An arginine on one of the target's strands was the most distinctive residue of this site: in the starting model, all three heavy-chain CDRs of the antibody Fv reached it. The target was a GFA family protein from Pseudomonadaceae.

Target sequence: MAESYRGACHCGLVRFEVSCMPTEVLRCHCAYCRRKGVLWHAITEAQLCIRSGKEHLREYRFGTLKARHYFCQGCGVSTFSRPAVLPESWVVNLMCVDDLQLQRIENTNSTVLH

Starting Fv: VH: QVQLQESGAEVMKPGASVKISCKATGYTFTKHYMEWVKQRPGHGLEWIGEISPWSGKAYYNEKFKGKATFTADTSSNTAYMQLSSLTSEDSAVYYCARGDGELGYWGQGTTLTVSS VL: DIELTQSPATLSVTPGDSVSLSCRASQSIFINLHWYQQKSHESPRLLIKYASKLESGIPSRFSGSGSGTDFTLSINSVETEDFGMYFCQQGYSSPTTFGGGTKLEIK

A model of the two together, with the target as the first chain:
């Protein structure tokens, strides 16, 4: 049974809800992700509900142009992205998700992707 | 056309409980929070809290924890607020509203009178 | 909690006057400030969202401005149907909060 959490960018324009029970975080070390400092968690399409601010999201692509990275146009914060390997799914930036105990998650289950 | 229809006015005695309904039409019920707002003369508008019909999770203003309980029935597109242990302080107009930040659509309001 | 302070509490005006209503937030809410009108015995009606965006169906004599902590609702050439209460609301931080209101009344 997955919990539900609210999430947002810094300026509040983009708001969303996620249904997940994160036990692991993904630390991507590609040139883009390491500059963003994002802790990703993979979820299905059905596990993300964008509440407001979809019109304030901007998309960034590079390289193969398969991954689609979304960030708030108002504050620049990365929210969630479509990974290249599963373009119909999401990776969510757990740093935008409220009330998660990220240190506990990292202490028990963390991975490093190269 | 978005419409929110609340249940009718209630007259209750102190100590009772009441359940106010808010039937939503004209939009996908699970796509938006349902908000609940209290209005008393001289006290303005107070946000009671919200529920996500998508997840069933409710979020309450600390002032109303233990007083209000939210549920949502996605089969009937109806949100509910129960107020418990009623006192005269609970006499007010109660609105449901659809919003995820701003409150763009409002119910007609449900007047609750608590008197001995 | 983010406090919203509206001023003045009451504005007495003659139809045709132009007025400005103030809402001040206790901390930055960026542009997450929304304005409502409420007439006697009616539900609130959204006028302006995100500080300055006019809601569909609202007359163009209404406008909003501001960001951060200081916000203004302006009514150019008040009409008789505009009298009533006006509230600001912040949608930035939980719990969402409302200002105490400004009553616009006929002089």
């Amino acid at each position: 049974m997955a919990e539900s959490y609210r999430g947002a960018c810094h300026c509040g324009l983009v708001r969303f809800e996620v249904s997940c029970m994160p036990t692991e975080v993904l630390r991507c070390h590609c040139a883009y992700c390491r500059r963003k400092g994002v802790l990703w968690h993979a979820i299905t399409e059905a596990q993300l509900c964008i509440r407001s601010g979809k019109e304030h999201l901007r998309e960034y692509r590079f390289g193969t142009l398969k991954a689609r990275h979304y960030f708030c146009q108002g504050c620049g914060v990365s929210t969630f992205s479509r990974p290249a390997v599963l373009p119909e799914s999401w990776v969510v930036n757990l740093m935008c998700v409220d009330d998660l105990q990220l240190q506990r998650i990292e202490n028990t289950n963390s991975t490093v992707l190269h | 056309q978005v419409q929110l229809q609340e249940s009718g006015a209630e007259v209750m005695k102190p100590g009772a409980s009441v359940k106010i309904s808010c039937k939503a039409t004209g939009y996908t019920f699970t796509k938006h929070y349902m908000e609940w707002v209290k209005q008393r003369p001289g006290h303005g508008l107070e946000w009671i809290g919200e529920i996500s019909p998508w997840s069933g999770k409710a979020y309450y203003n600390e002032k109303f924890k233990g007083k209000a309980t939210f549920t949502a029935d996605t089969s009937s597109n109806t949100a509910y607020m129960q107020l418990s242990s009623l006192t005269s302080e609970d006499s007010a107009v109660y609105y449901c509203a659809r919003g995820d930040g701003e409150l763009g659509y409002w119910g007609q309001g449900t007047t609750l009178t608590v008197s001995s | 909690d983010i406090e919203l302070t509206q001023s003045p509490a009451t504005l007495s005006v003659t139809p045709g006057d132009s007025v400005s209503l103030s809402c001040r937030a206790s901390q930055s809410i960026f542009i997450n400030l929304h304005w409502y009108q409420q007439k006697s015995h009616e539900s609130p009606r959204l006028l302006i969202k995100y500080a300055s965006k006019l809601e569909s169906g609202i007359p163009s004599r209404f406008s909003g401005s501001g960001s951060g902590t200081d916000f203004t609702l302006s009514i150019n050439s008040v009409e008789t149907e505009d009298f009533g209460m006006y509230f600001c609301q912040q949608g930035y931080s939980s719990p969402t909060t409302f200002g105490g209101g400004t009553k616009l009344e006929i002089k």

Every structure here was predicted, and every effect on binding was computed from those models rather than measured. Numbering is sequential along each chain and follows no antibody scheme. Binder residues are marked HC or LC for the heavy or light chain, and unmarked residues belong to the target.

The arginine was R51. The heavy chain also covered R6, E17 and a patch around C49, while the light chain met R15 and the stretch from H10 to L13.

The LC Y92F mutant underperformed the starting design in silico. The CDR-L3 tyrosine had lain against C11 and G12, hydrogen bonding to the H10 backbone and, through its own backbone, to R15. Phenylalanine kept only the C11 contact, suggesting that the hydroxyl helped seat the whole residue.

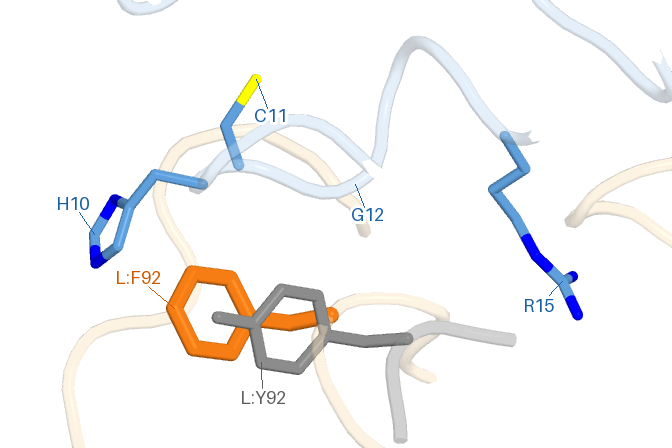
LC Y92F is shown with the old side chain in gray, the new one in orange, and target H10, C11, G12 and R15 in blue. Dashes in these pictures mark polar contacts in a single prediction; the text counts only contacts that most of the models share.

HC D100L was predicted to be severely damaging. This CDR-H3 aspartate had rested against R51 and made a main-chain hydrogen bond to target S52. With leucine, the complex could not be modelled reliably. Losing a negative charge beside the arginine was a plausible cause.

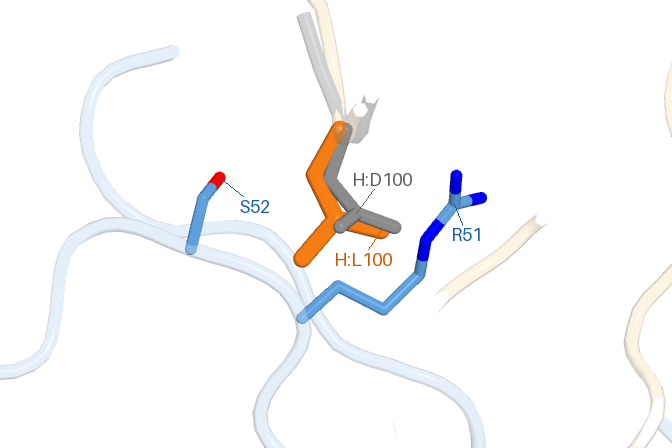
HC D100L is shown with target R51 and S52.

The calculation disfavored HC S52Y. The small CDR-H2 serine had hydrogen bonded to both E17 and R51, whereas tyrosine leaned on C49 and the binder shifted. HC K31 lost its bond to R51, HC Y33 its packing with R6, and HC W54 its packing with E17. The ring was probably too large for the space.

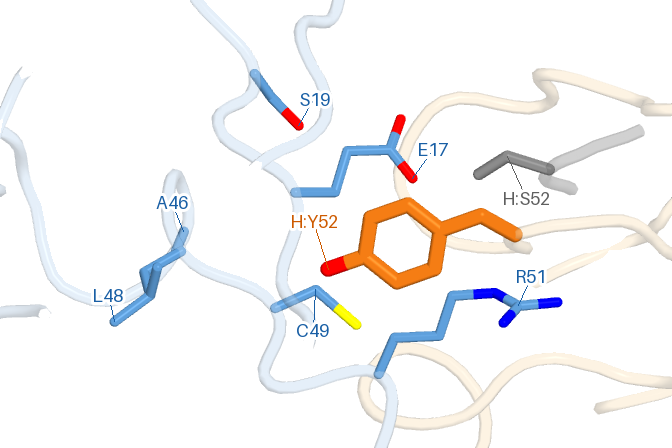
HC S52Y is shown among target E17, S19, A46, L48, C49 and R51.

LC G91D was expected to be a much weaker binder. The glycine backbone in CDR-L3 had hydrogen bonded to R15, and the mutant gave no trustworthy binding mode. An acid might seem a natural partner for arginine, but this position may have lacked room for a side chain or needed glycine's backbone freedom.

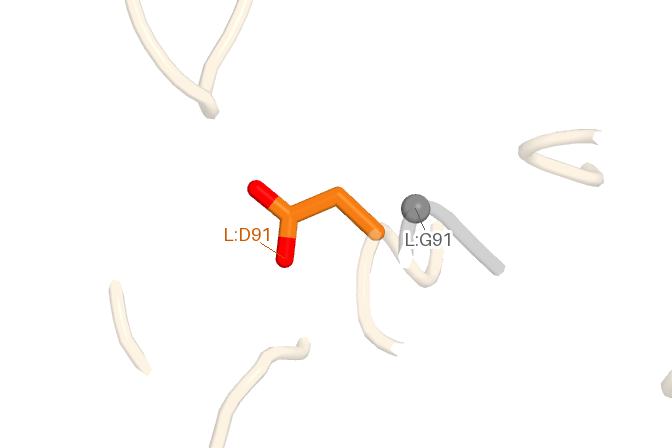
The close-up shows the LC G91D substitution.

HC Y33D fell far behind the starting design in silico. The CDR-H1 tyrosine had lain against both R6 and R51 while hydrogen bonding to E17. Aspartate yielded no dependable model, perhaps because it was too short to span those residues and brought a like charge toward E17.

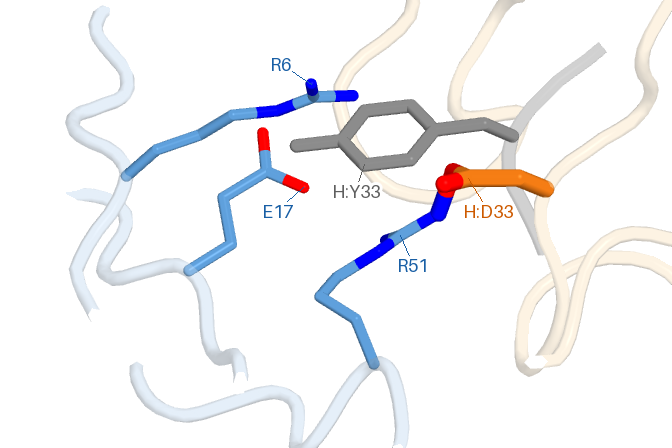
HC Y33D appears with target R6, E17 and R51.

HC T30I was predicted to be tolerated, without benefit. This CDR-H1 position bonded to R51 through its backbone, which isoleucine did just as threonine had, so the side chain seemed to matter little.

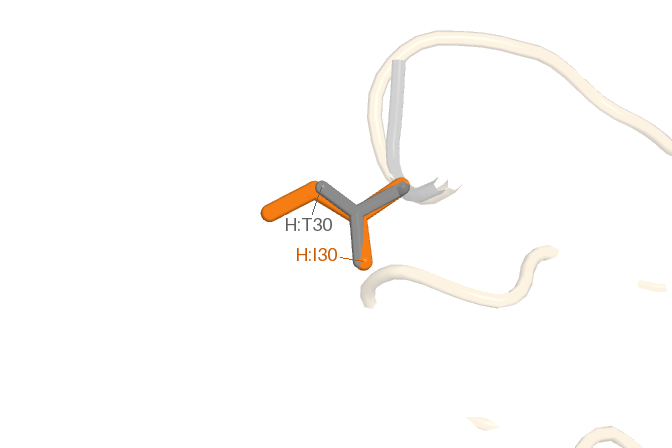
The HC T30I substitution is seen close up.

LC I31L left predicted binding about where it was. Isoleucine in CDR-L1 had touched L13, and leucine found no consistent partner. That hydrophobic contact apparently contributed little by itself.

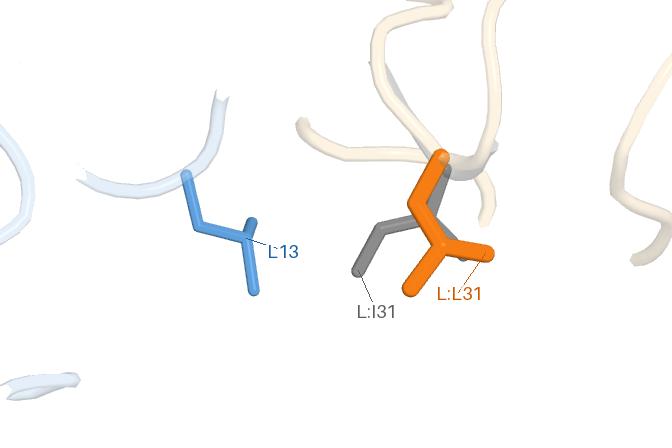
LC I31L is drawn beside target L13.

The calculation was indifferent to HC H32Y. Both rings only grazed R51 from CDR-H1. Elsewhere, HC K31 came near the similarly charged K54 and HC K57 stopped packing against S4, with no evident net cost.

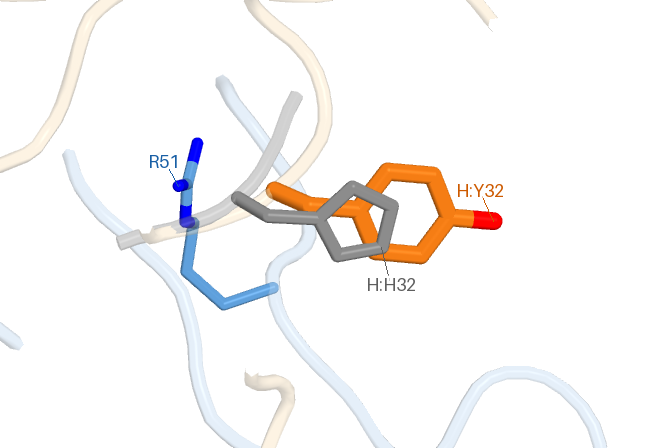
HC H32Y is drawn beside target R51.

HC W54F performed on a par with the starting design in silico. The CDR-H2 tryptophan had covered E17, V18, S19, Q47, L48 and C49. Phenylalanine gave up V18 and L48, and HC K57 again lost its packing with S4. The patch therefore did not appear to require the full indole.

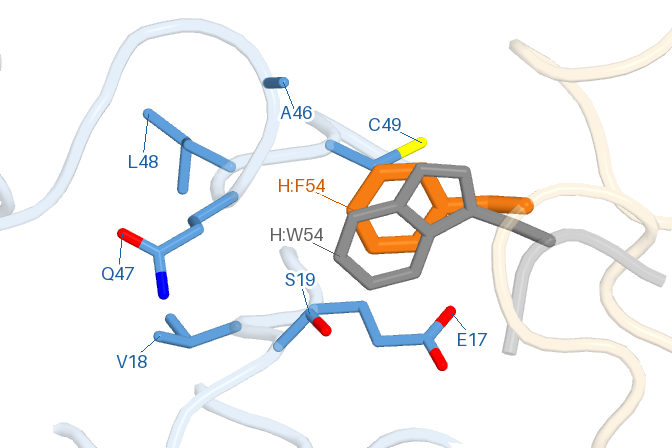
HC W54F is shown against target E17 to S19 and A46 to C49.

LC S94R was expected to hurt binding. Serine in CDR-L3 had only brushed R6. Arginine reached far enough to pack against it, but placed a positive charge near both R6 and R15, and repulsion probably outweighed the added contact.

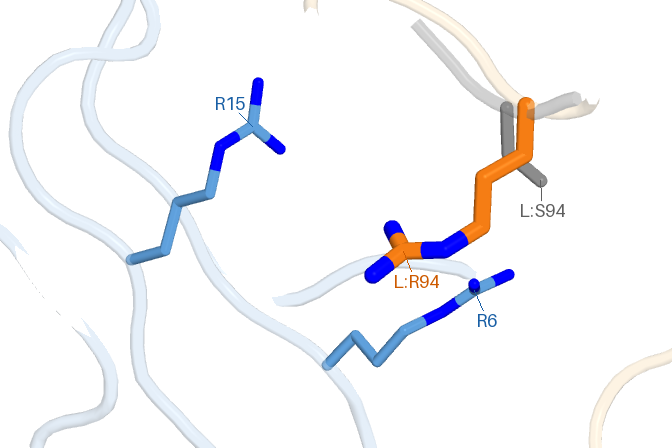
LC S94R appears with target R6 and R15.

LC Y92M was disfavored by the calculation. Methionine kept the C11 contact and the main-chain bond to R15, but let go of H10 and G12. Other contacts rearranged: HC E50 gained a salt bridge to R51, for example, while HC K31 and HC S52 lost their hydrogen bonds to it. Like phenylalanine, methionine had no hydroxyl to offer the H10 backbone, which could account for both results.

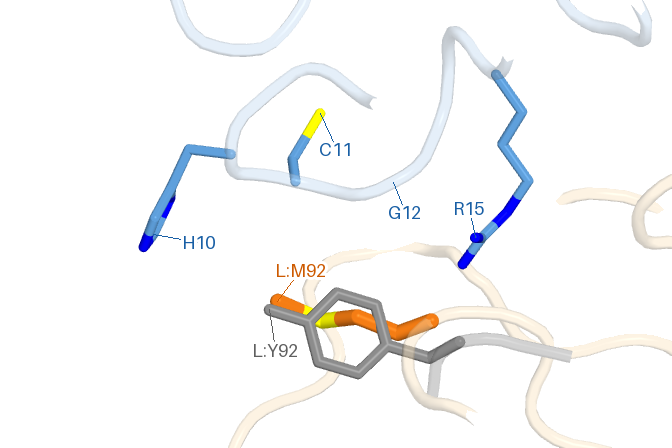
LC Y92M is shown with target H10, C11, G12 and R15.

A weaker binder was expected from LC N32S. Serine preserved the hydrogen bond that the CDR-L1 asparagine had made to the C11 backbone, although nearby LC F30 came away from H10. That indirect loss offered only a tentative explanation.

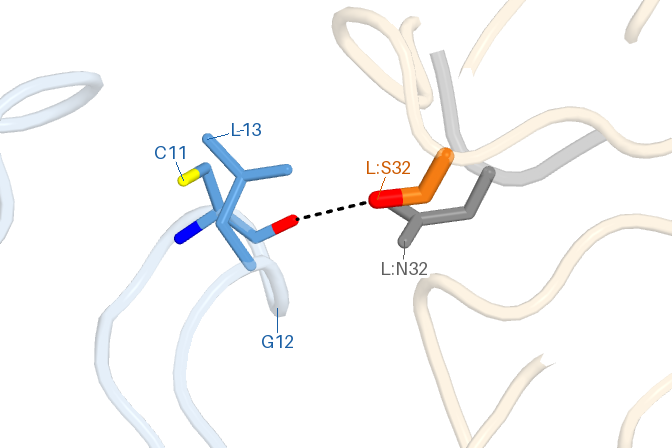
LC N32S is shown beside target C11, G12 and L13.

HC K31M was computed to be roughly neutral. Methionine retained the main-chain bond from CDR-H1 to R51 and added packing against C49, to no clear advantage. The starting design remained the running best.

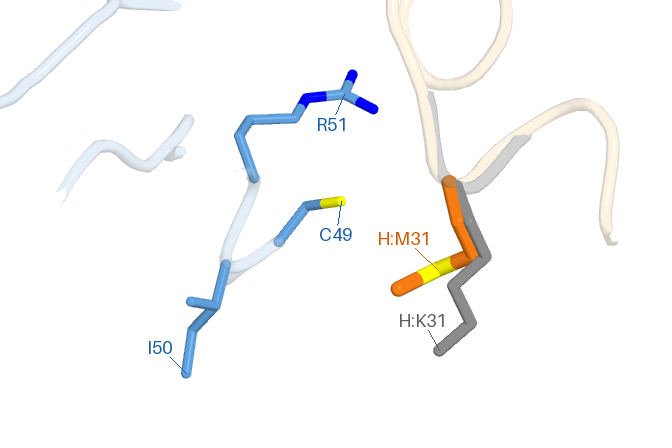
HC K31M appears with target C49, I50 and R51.

HC W54M outperformed the starting design in silico and became the running best. Methionine reached the same residues as tryptophan, including V18 and L48, which phenylalanine had missed. Meanwhile HC K31 traded its main-chain bond to R51 for a salt bridge with E45 and hydrogen bonds to the E45 and L48 backbones. HC S52 lost its bond to R51, and HC K57 its packing with S4. The flexible thioether may have covered the patch while letting the neighboring loop settle more favorably.

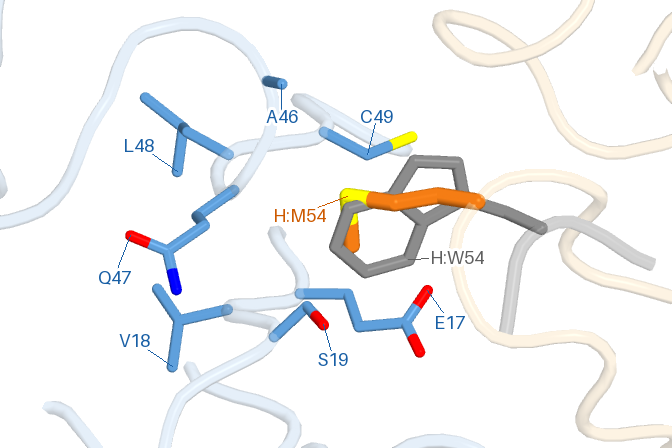
HC W54M is shown against target E17 to S19 and A46 to C49.

Added to that design, LC T96S made no appreciable difference to the prediction and was not kept. Neither threonine nor serine at this CDR-L3 position engaged the target consistently.

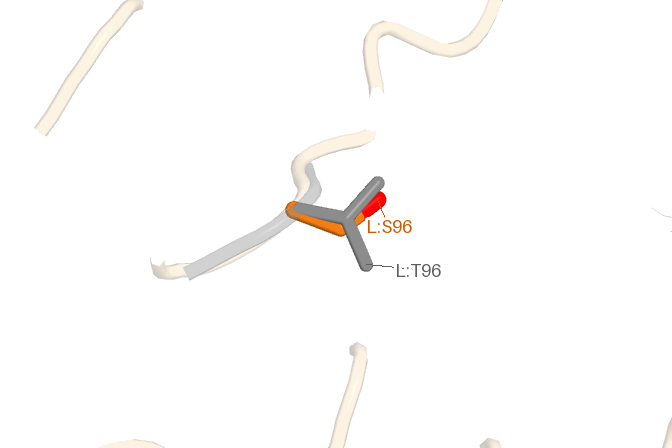
The close-up shows the LC T96S substitution.

LC N32D, also made on the HC W54M background, was predicted to be advantageous and was carried forward. In this background the asparagine no longer bonded to C11 and merely skimmed L13, and aspartate made similarly faint contact with G12. These contacts did not explain the gain. Aspartate, unlike serine, preserved asparagine's shape, and its charge may have suited a site bearing R6 and R15, but that was conjecture.

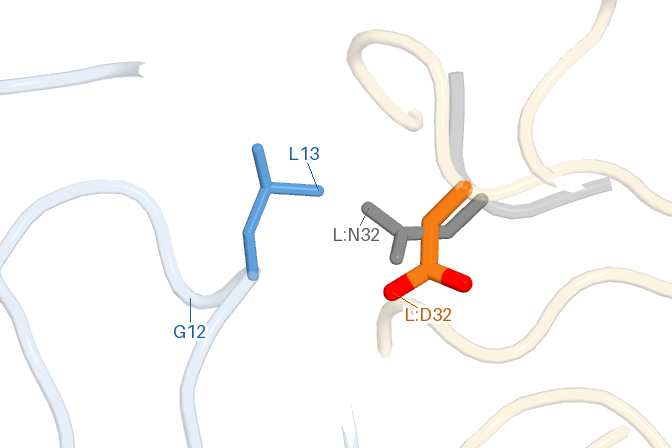
LC N32D is drawn with target G12 and L13.

HC Y33K was strongly disfavored by the calculation relative to the new running best. Tyrosine had been hydrogen bonding to E17 and lying against E17, C49 and R51, and with lysine no convincing complex emerged. Since both an acid and a base fared badly here, the likeliest requirement was the broad ring with its hydroxyl.

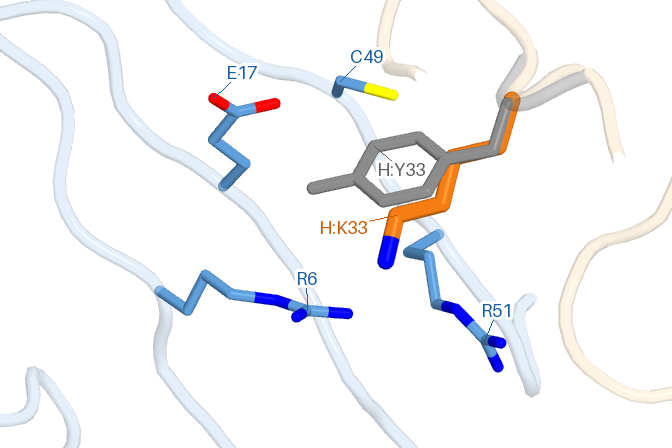
HC Y33K is laid onto the earlier design's pose, with target R6, E17, C49 and R51.

The best design overall was HC W54M + LC N32D, which had a confidently modelled interface and was expected to be a much stronger binder than the starting Fv.

Final Fv: VH: QVQLQESGAEVMKPGASVKISCKATGYTFTKHYMEWVKQRPGHGLEWIGEISPMSGKAYYNEKFKGKATFTADTSSNTAYMQLSSLTSEDSAVYYCARGDGELGYWGQGTTLTVSS VL: DIELTQSPATLSVTPGDSVSLSCRASQSIFIDLHWYQQKSHESPRLLIKYASKLESGIPSRFSGSGSGTDFTLSINSVETEDFGMYFCQQGYSSPTTFGGGTKLEIK

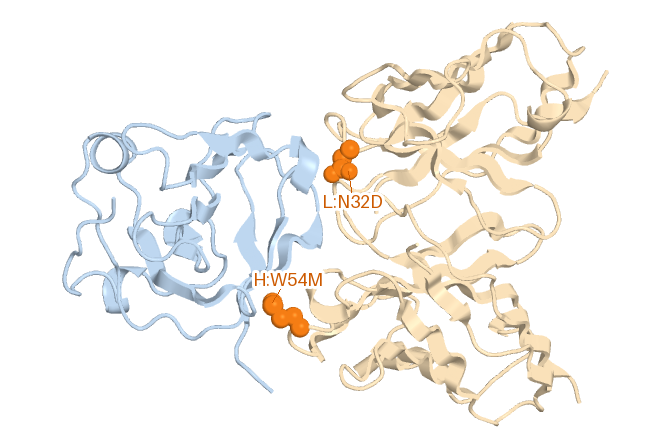
The whole final complex is shown with the target in pale blue, the binder in pale orange, and the HC W54M and LC N32D side chains as orange spheres.

Taken together, the predictions favored a heavy chain that met the charged cluster of R6, E17 and R51 with tyrosines, small hydroxyls and acids. In the final model, HC Y33 lay on R51 and joined HC S52 and HC S55 in bonding to E17, while HC Y59 rested on R6. HC E50 formed salt bridges with both arginines, and HC E35 with R51. The adjoining patch around V18 and C49 was better served by the flexible HC M54 than by either aromatic residue, with HC K31 reaching E45 alongside it.

On the light chain, the predictions favored LC G91 and LC Y92 near R15, and LC D32, tested only together with HC M54. LC F30 and LC Y50 covered L13, and LC K49 and LC K53 paired with E55, though none of these was substituted. HC D100, like LC G91, was best left alone, even though neither figured among the final model's main contacts. The changes to avoid were a charged residue in place of HC Y33, bulk at HC S52, a hydrophobic replacement for HC D100, an acid at LC G91, loss of the LC Y92 hydroxyl, serine at LC position 32, and added positive charge facing R6 and R15.